# Side-chain changes in an antibody Fv against a DUF4304 domain

The surface this antibody covers is mostly beta strand, with a short, exposed loop carrying a proline and an arginine. Acidic residues lead into that loop, and hydrophobic and polar side chains lie to either side. It belongs to a DUF4304 domain-containing protein from the Parcubacteria group.

Target sequence: MTFRINNLNYNLTELVRRLGYRPIGYTPQNELNCVRPLGGDYPRFHIYLKEDPRIITFNIHLDQKKPSYEGTAAHAGDYESDAVKQEVEWLKKVIYESA

Starting Fv: VH: QVQLVQSGAEVKKPGSSVKVSCKASGGSFDNSEFSWVRQAPGQGLEYLGWIIPMFGQTKYNEKFKGRVTITADKSTSTAYMELSSLRSEDTAVYYCAREIYPDDPSKPSEEYWGQGTMVTVSS VL: DVVMTQSPLSLPVTLGQPASISCRSSQSLVNILGDSYLYWFQQRPGQSPRRLIYKASNRDSGVPDRFSGSGSGTDFTLKISRVEAEDVGVYYCMQIRHNPFTFGQGTKLEIK

Modelled complex:
Amino acid sequence: MTFRINNLNYNLTELVRRLGYRPIGYTPQNELNCVRPLGGDYPRFHIYLKEDPRIITFNIHLDQKKPSYEGTAAHAGDYESDAVKQEVEWLKKVIYESA
Amino acid sequence: QVQLVQSGAEVKKPGSSVKVSCKASGGSFDNSEFSWVRQAPGQGLEYLGWIIPMFGQTKYNEKFKGRVTITADKSTSTAYMELSSLRSEDTAVYYCAREIYPDDPSKPSEEYWGQGTMVTVSS
Amino acid sequence: DVVMTQSPLSLPVTLGQPASISCRSSQSLVNILGDSYLYWFQQRPGQSPRRLIYKASNRDSGVPDRFSGSGSGTDFTLKISRVEAEDVGVYYCMQIRHNPFTFGQGTKLEIK
Repeated sequence: MTFRINNLNYNLTELVRRLGYRPIGYTPQNELNCVRPLGGDYPRFHIYLKEDPRIITFNIHLDQKKPSYEGTAAHAGDYESDAVKQEVEWLKKVIYESA
Repeated sequence: QVQLVQSGAEVKKPGSSVKVSCKASGGSFDNSEFSWVRQAPGQGLEYLGWIIPMFGQTKYNEKFKGRVTITADKSTSTAYMELSSLRSEDTAVYYCAREIYPDDPSKPSEEYWGQGTMVTVSS
Repeated sequence: DVVMTQSPLSLPVTLGQPASISCRSSQSLVNILGDSYLYWFQQRPGQSPRRLIYKASNRDSGVPDRFSGSGSGTDFTLKISRVEAEDVGVYYCMQIRHNPFTFGQGTKLEIK
């Protein structure tokens, strides 16, 4: 699921840590790659942030299981479940309320 | 097809105001940013400001000292730029530009320009 | 304001030969993710500008692959590997990292 926010000149790593996410790296497309586990290592929420001068784009899914191979291009992630929709609503709420 | 169609040429007296329209067709208005750029005859490009209609956020080039107002109307899919207290040095072609962010974040934004609106300021 | 300086300002080129345009920024245009917020535009005679390159090195859709962008931070280059007659026009760099967004002076490309 994708959503966008106003870029209020955030420090992206501080933003995601305030949201309970841990940065785990960068993609080859220069996106910030972050996770939030739900109890164990999995399931976990997985977000990618793309920064543009005026907006930040979030792409979010839920990782159900550990990937089989390093650099797996297509995660078997859940993009549209009620859990993902609820996480998106929560993220928007926290971001807008702390602004 | 995405198109930006601007209002027609205008001739204005010093001290008056001009409001240029930019009607957008095609693409998502909510996923758009609109920019205004001008070009005086034989000169380079100069940035005026931008609007993100979805957030109602604007930013202006301070060079214009509050003379520029940029607005958008979602119901008509139209962006506007108003320049007040016109001077002869404001004679230029005024362009709107639109950046559209696709729903698929792996795809690049798309950029489109209007045809330009000549504004002539003369006594 | 961030000053964008292009070189050369006038570029006569023989058809089929390469062309190179330099753009230097007075401030860094790179973000924490490694993107450089620099666009390249082409303005053909009598036409509106058209974006060729976004984020320093990425071609827009429909832009011929003879156009390439490179550089990061403050120093950027637009290259045309083999100039064609349709490439005549003025080329602008623009930074979009710092408000207000600012253009270079333009480089007029002409066929000798």

Every gain, loss and tie described here is a computational estimate, and the structures are likewise modelled rather than measured. Numbering runs sequentially along each chain, without an antibody numbering scheme. Antibody residues are marked VH or VL, and unmarked residues belong to the target. Each step makes one change to the baseline, meaning the best design so far.

1. VL Y37F changes a CDR-L1 tyrosine that hydrogen-bonds to the backbone of Glu51 and rests against Asp52 and Pro53. The variant outperforms the starting design in silico and becomes the baseline. Phenylalanine gives up the hydrogen bond but lies against all three residues. The ring probably supplies what matters, while the hydroxyl may not repay the cost of removing it from water.

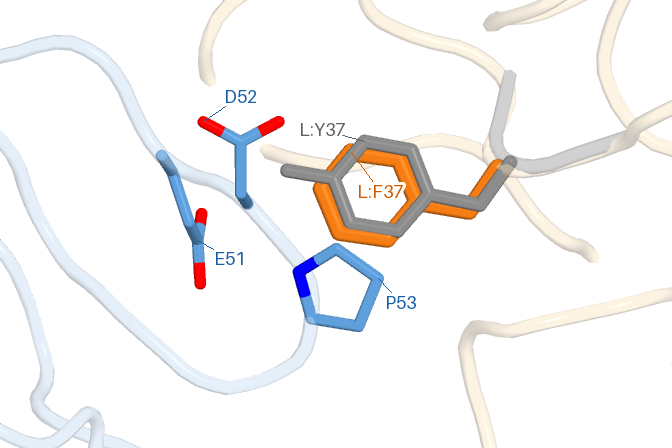
VL Y37F, with the old side chain in gray, the new one in orange, and target residues Glu51, Asp52 and Pro53 in blue. Here and below, any dashes link polar atoms that lie close in one sampled model; only those that persist from model to model count as bonds in the text.

2. VH F55W enlarges a CDR-H2 ring that sits on Ile5 and Asn6. The predicted effect is neutral, so phenylalanine stays. Tryptophan keeps both contacts and also reaches Arg4 and Ile55, a reminder that touching more of the target does not necessarily improve a design.

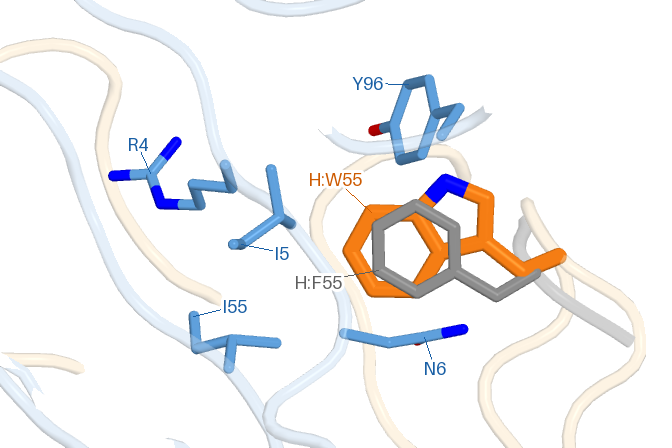
VH F55W with target residues Arg4, Ile5, Asn6, Ile55 and Tyr96.

3. VH K107Q removes the charge from a CDR-H3 lysine that only grazes Lys50. In silico the variant ties with the baseline and is set aside. Glutamine makes the same marginal contact, which suggests that the two lysines have little repulsion to relieve.

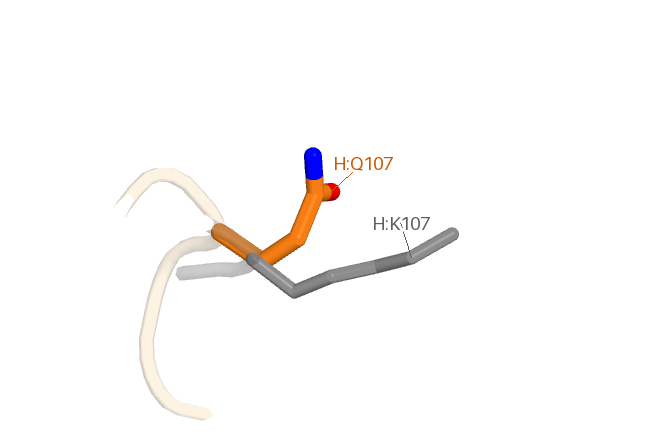
VH K107Q, with no target residue near enough to be drawn.

4. VL D35S shortens a CDR-L1 aspartate that both hydrogen-bonds to Asn30 and fits closely against it. This variant underperforms in silico, and aspartate is retained. Serine preserves the hydrogen bond but loses the packing, so the extra reach of aspartate, or possibly its charge, seems to contribute.

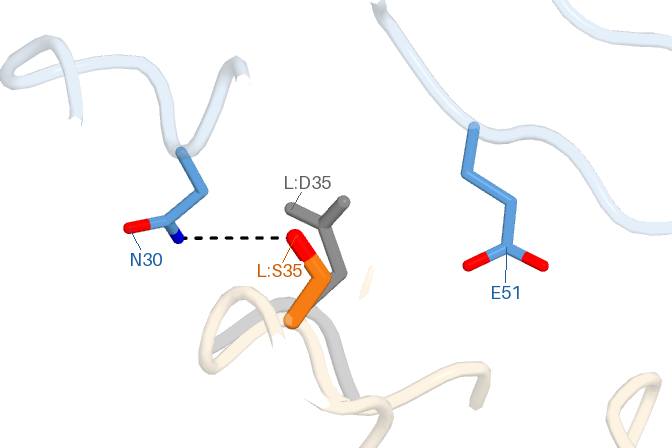
VL D35S beside target residues Asn30 and Glu51.

5. VH E33M replaces a CDR-H1 glutamate that lies against Arg54 and forms a salt bridge with it. The predicted effect is strongly negative, and the baseline stands. The complex cannot be modelled reliably, leaving no new contacts to interpret. A long, flexible hydrophobic side chain may fit poorly here, but this step alone cannot separate shape from charge.

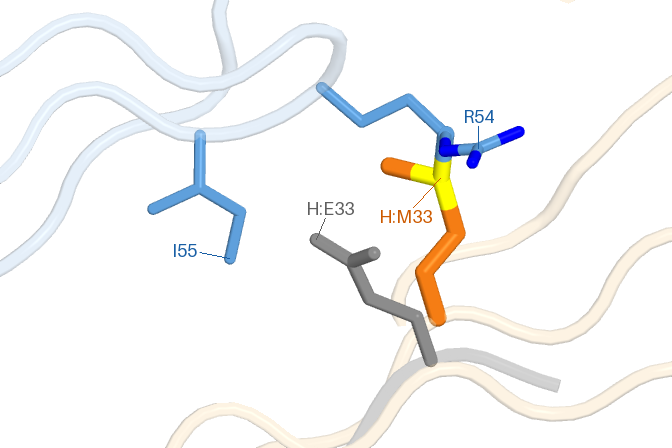
VH E33M with target residues Arg54 and Ile55.

6. VL F37W puts a larger ring in place of the phenylalanine covering Glu51, Asp52 and Pro53. It underperforms the baseline in silico and is dropped. Tryptophan touches the same three residues, but a hydrogen bond between the framework residue VH Tyr47 and Arg54 disappears. The added bulk may shift the way the target loop sits between the two chains.

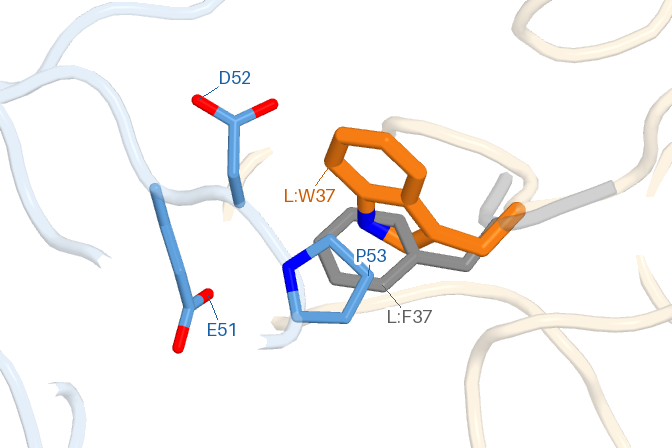
VL F37W next to target residues Glu51, Asp52 and Pro53.

7. VL F37K exchanges that same phenylalanine, in contact with Pro53 and the acidic Glu51 and Asp52, for a positively charged side chain. The variant underperforms by a wide margin in silico, so phenylalanine remains. No dependable binding geometry emerges. The likely lesson is that this spot needs a flat, nonpolar face, even though the neighbouring acids look like partners for lysine.

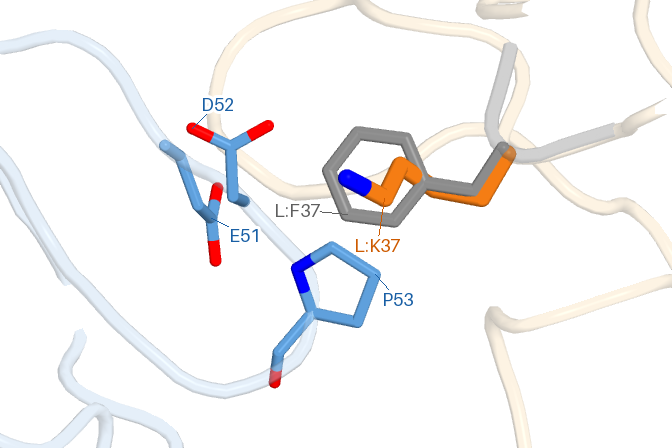
VL F37K laid onto the earlier design's pose, with target residues Glu51, Asp52 and Pro53.

8. VL L33M alters a CDR-L1 leucine nestled among Leu12, Tyr26, Asn30, Glu31 and Leu32. The computed result is essentially unchanged, and leucine is kept. Methionine reaches the same residues, so this partly hydrophobic patch appears to accept either of two similarly sized nonpolar side chains.

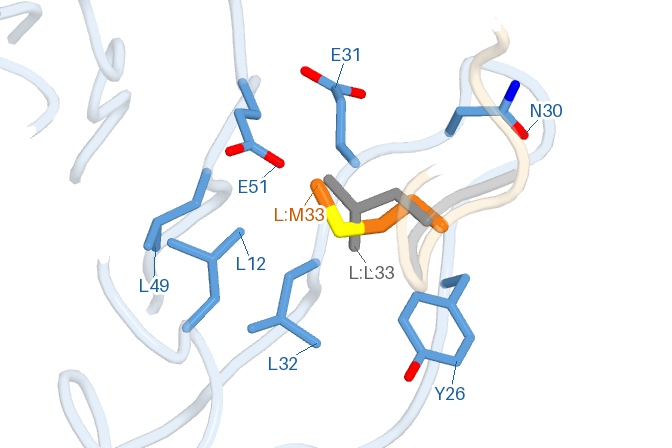
VL L33M among target residues including Leu12, Tyr26, Asn30, Glu31 and Leu32.

9. VH E33V substitutes a short, branched side chain for the glutamate that contacts Arg54 and pairs with its charge. The predicted effect is positive, and valine joins the baseline. The salt bridge is gone, but valine touches both Arg54 and Ile55. Compact hydrophobic packing seems to be worth more here, perhaps because VH Glu99 already offers Arg54 a countercharge. Loss of charge alone is therefore unlikely to explain the methionine result in step 5.

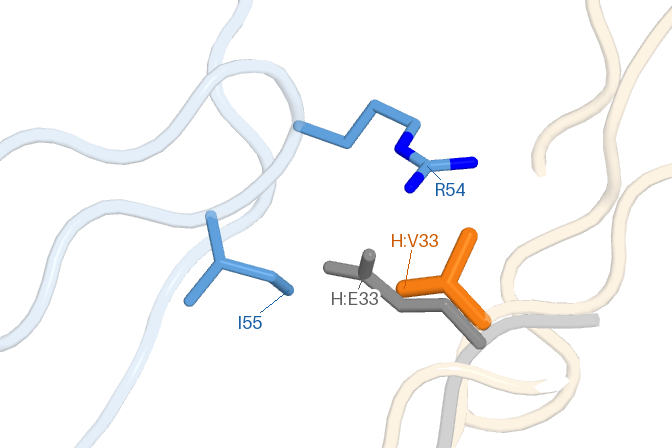
VH E33V with target residues Arg54 and Ile55.

10. VL I96M changes a CDR-L3 isoleucine that leans on Pro53. The variant outperforms the baseline in silico and takes its place. Methionine still contacts Pro53, while VL Tyr39 now meets that proline too and VL Ile32 settles against Leu12. A flexible, unbranched side chain may let the light chain sit more snugly, spreading the benefit beyond the changed position.

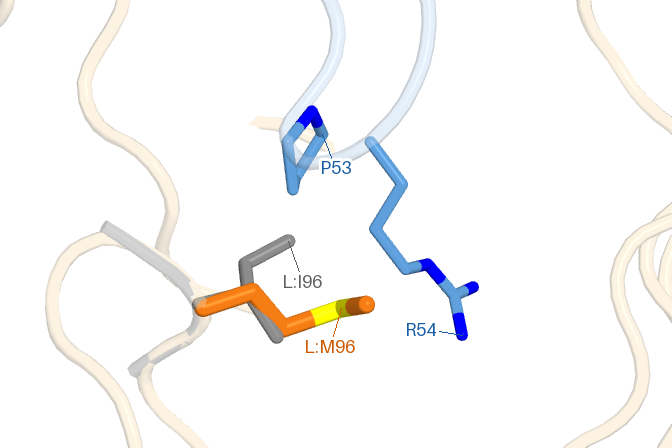
VL I96M beside target residues Pro53 and Arg54.

11. VH V33L adds a carbon to the side chain touching Arg54 and Ile55 and moves its branch point outward. Here the predicted effect is negative, so valine stays. Leucine contacts only Arg54, and the packing of VH Ile52 against Arg54 and of VH Pro105 against Asn59 is lost. Together with the methionine result, this suggests a space that suits a small hydrophobic residue better than a longer one.

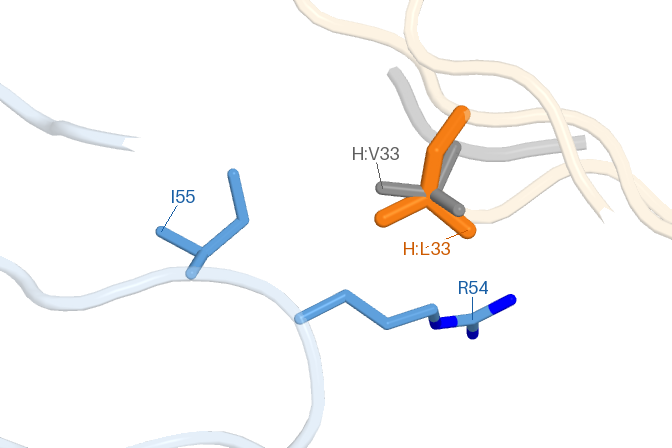
VH V33L with target residues Arg54 and Ile55.

12. VL N31D converts a CDR-L1 asparagine, hydrogen-bonded to Glu51, into an acid of nearly the same shape. The variant underperforms in silico and is not carried forward. Aspartate still touches Glu51, but the hydrogen bond is gone and two negative charges now sit close together. Trading a donor for repulsion is the probable cause.

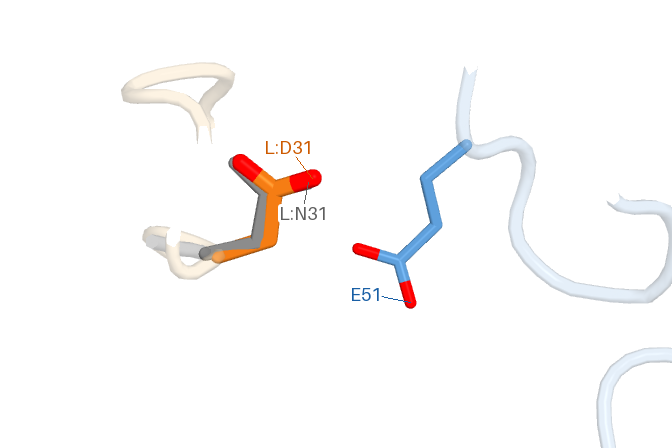
VL N31D next to target residue Glu51.

13. VH P102Q replaces a CDR-H3 proline that makes a backbone hydrogen bond with Arg4. Its predicted effect is neutral, leaving the baseline as it is. The bond persists with glutamine, as is plausible for a main-chain interaction. The contact between VL Ile32 and Leu12 drops out at no evident cost.

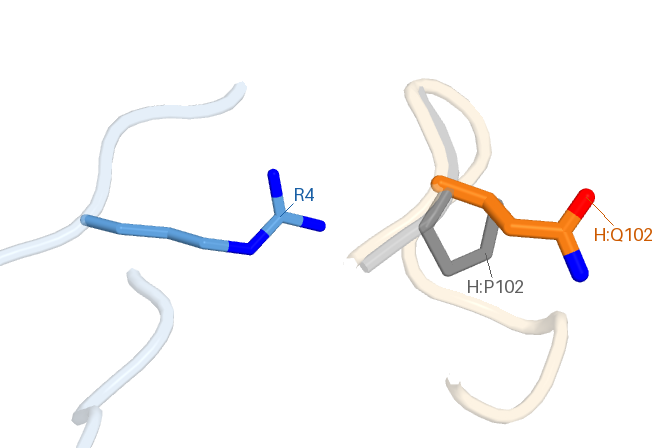
VH P102Q beside target residue Arg4.

14. VL Y39W expands a CDR-L1 aromatic residue that borders Pro53. The two designs perform about equally in silico, and tyrosine is retained. Tryptophan maintains the proline contact, and VH Pro105 picks up one with Thr2. There seems to be more room for a large ring here than at VL position 37.

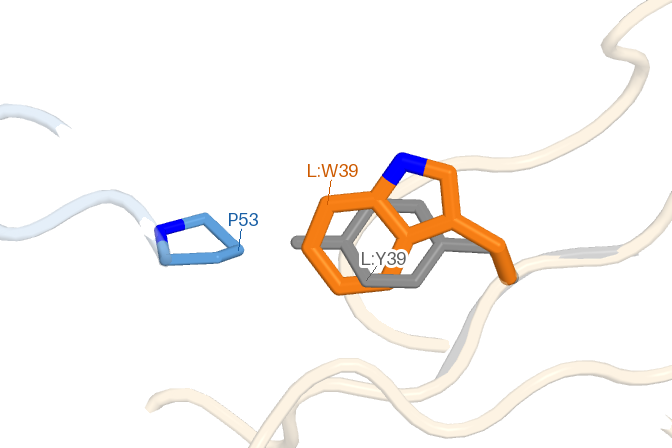
VL Y39W with target residue Pro53.

15. VH S35Y places an aromatic ring where a small CDR-H1 serine hydrogen-bonds to Arg54. The change has a negative predicted effect and is discarded. Tyrosine presses against Arg54 without that bond, and the hydrogen bond from VH Tyr47 to Arg54 also vanishes. Elsewhere, VL Phe101 gains contact with Pro53 and VL Ile32 leaves Leu12. The ring probably crowds the polar network around the arginine.

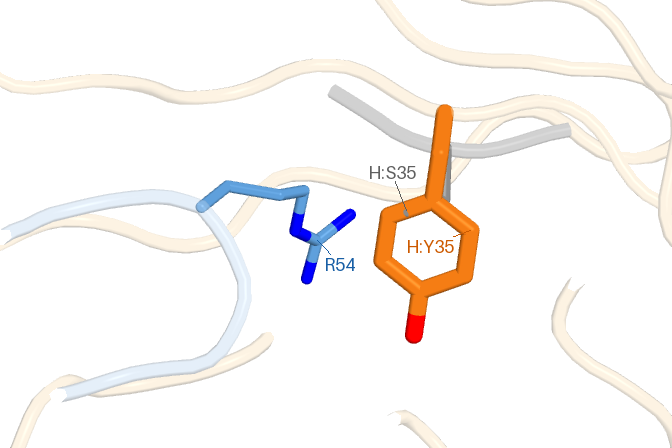
VH S35Y next to target residue Arg54.

16. VH D103F swaps a CDR-H3 aspartate that just brushes Thr2 for a hydrophobic ring. The variant is level with the baseline in silico and is not adopted. Phenylalanine makes only glancing contact with Thr2 and Arg4, apparently sitting too far out to bury useful surface.

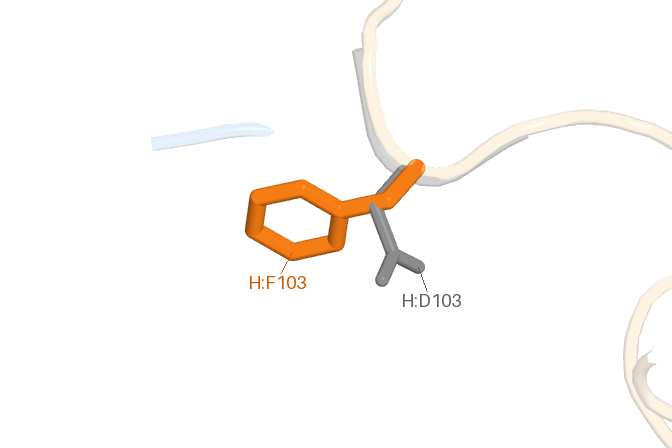
VH D103F, with no target residue close enough to appear.

17. VL R97K keeps the positive charge of a CDR-L3 arginine that has only a faint contact with Glu51. The predicted effect is neutral, so arginine stays. Lysine has no consistent contact with the target, while VH Ile52 gains one with Asn6 and VL Ile32 loses its contact with Leu12. The position looks peripheral, though only basic residues are compared.

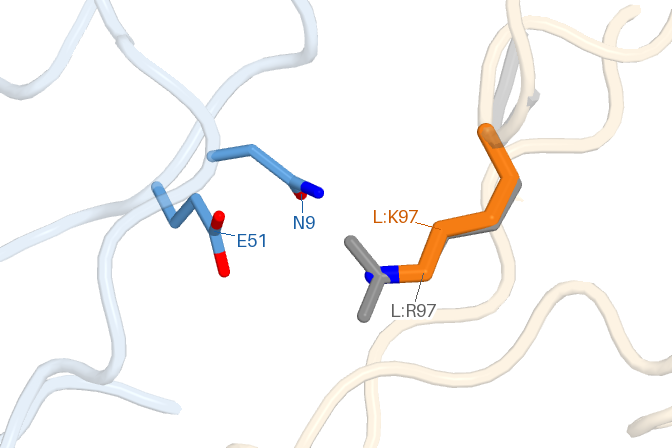
VL R97K with target residues Asn9 and Glu51.

The best design overall is the baseline from step 10, which combines VH E33V with VL Y37F/I96M. It outperforms the starting Fv by a large margin in silico, and its interface is predicted with confidence.

Final Fv: VH: QVQLVQSGAEVKKPGSSVKVSCKASGGSFDNSVFSWVRQAPGQGLEYLGWIIPMFGQTKYNEKFKGRVTITADKSTSTAYMELSSLRSEDTAVYYCAREIYPDDPSKPSEEYWGQGTMVTVSS VL: DVVMTQSPLSLPVTLGQPASISCRSSQSLVNILGDSFLYWFQQRPGQSPRRLIYKASNRDSGVPDRFSGSGSGTDFTLKISRVEAEDVGVYYCMQMRHNPFTFGQGTKLEIK

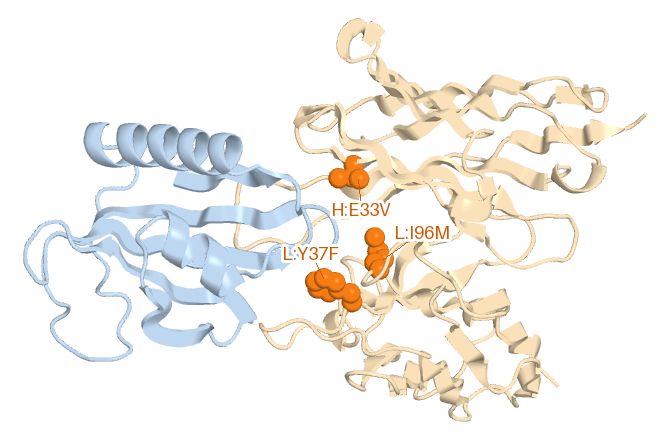
The whole final complex, with the target in pale blue, the Fv in pale orange, and the side chains of VH E33V and VL Y37F/I96M as orange spheres.

For this target, the predictions favor a binder that fits closely around Pro53 and Arg54. The arginine takes a salt bridge from VH Glu99 and hydrogen bonds from VH Ser35 and VH Tyr47, with VH Val33, VH Trp50, VH Ile52 and VL Phe101 packed around it. Small side chains do best at the two positions varied there: a compact, branched hydrophobic residue at VH 33 and a small hydrogen-bonding one at VH 35. Around Pro53, the preferences are a plain phenyl ring at VL 37 and a flexible methionine at VL 96, with either tyrosine or tryptophan at VL 39.

Beside the loop, the models favor a neutral hydrogen-bond donor at VL 31 facing Glu51, and aspartate over serine at VL 35 facing Asn30. Leucine or methionine serves at VL 33, and phenylalanine or tryptophan at VH 55. VL Lys55 pairs with Asp52, and VH Tyr101 spans Arg4, Asp52 and Ile55, although no variant tests their importance.

The changes to avoid, according to these predictions, are longer hydrophobic side chains at VH 33, a bulky ring at VH 35, lysine or tryptophan at VL 37, and an acid facing Glu51. Those at the fringe, at VH 103, VH 107 and VL 97, make little computed difference. Every predicted gain comes from adjusting a side chain that already touches the Pro53–Arg54 loop.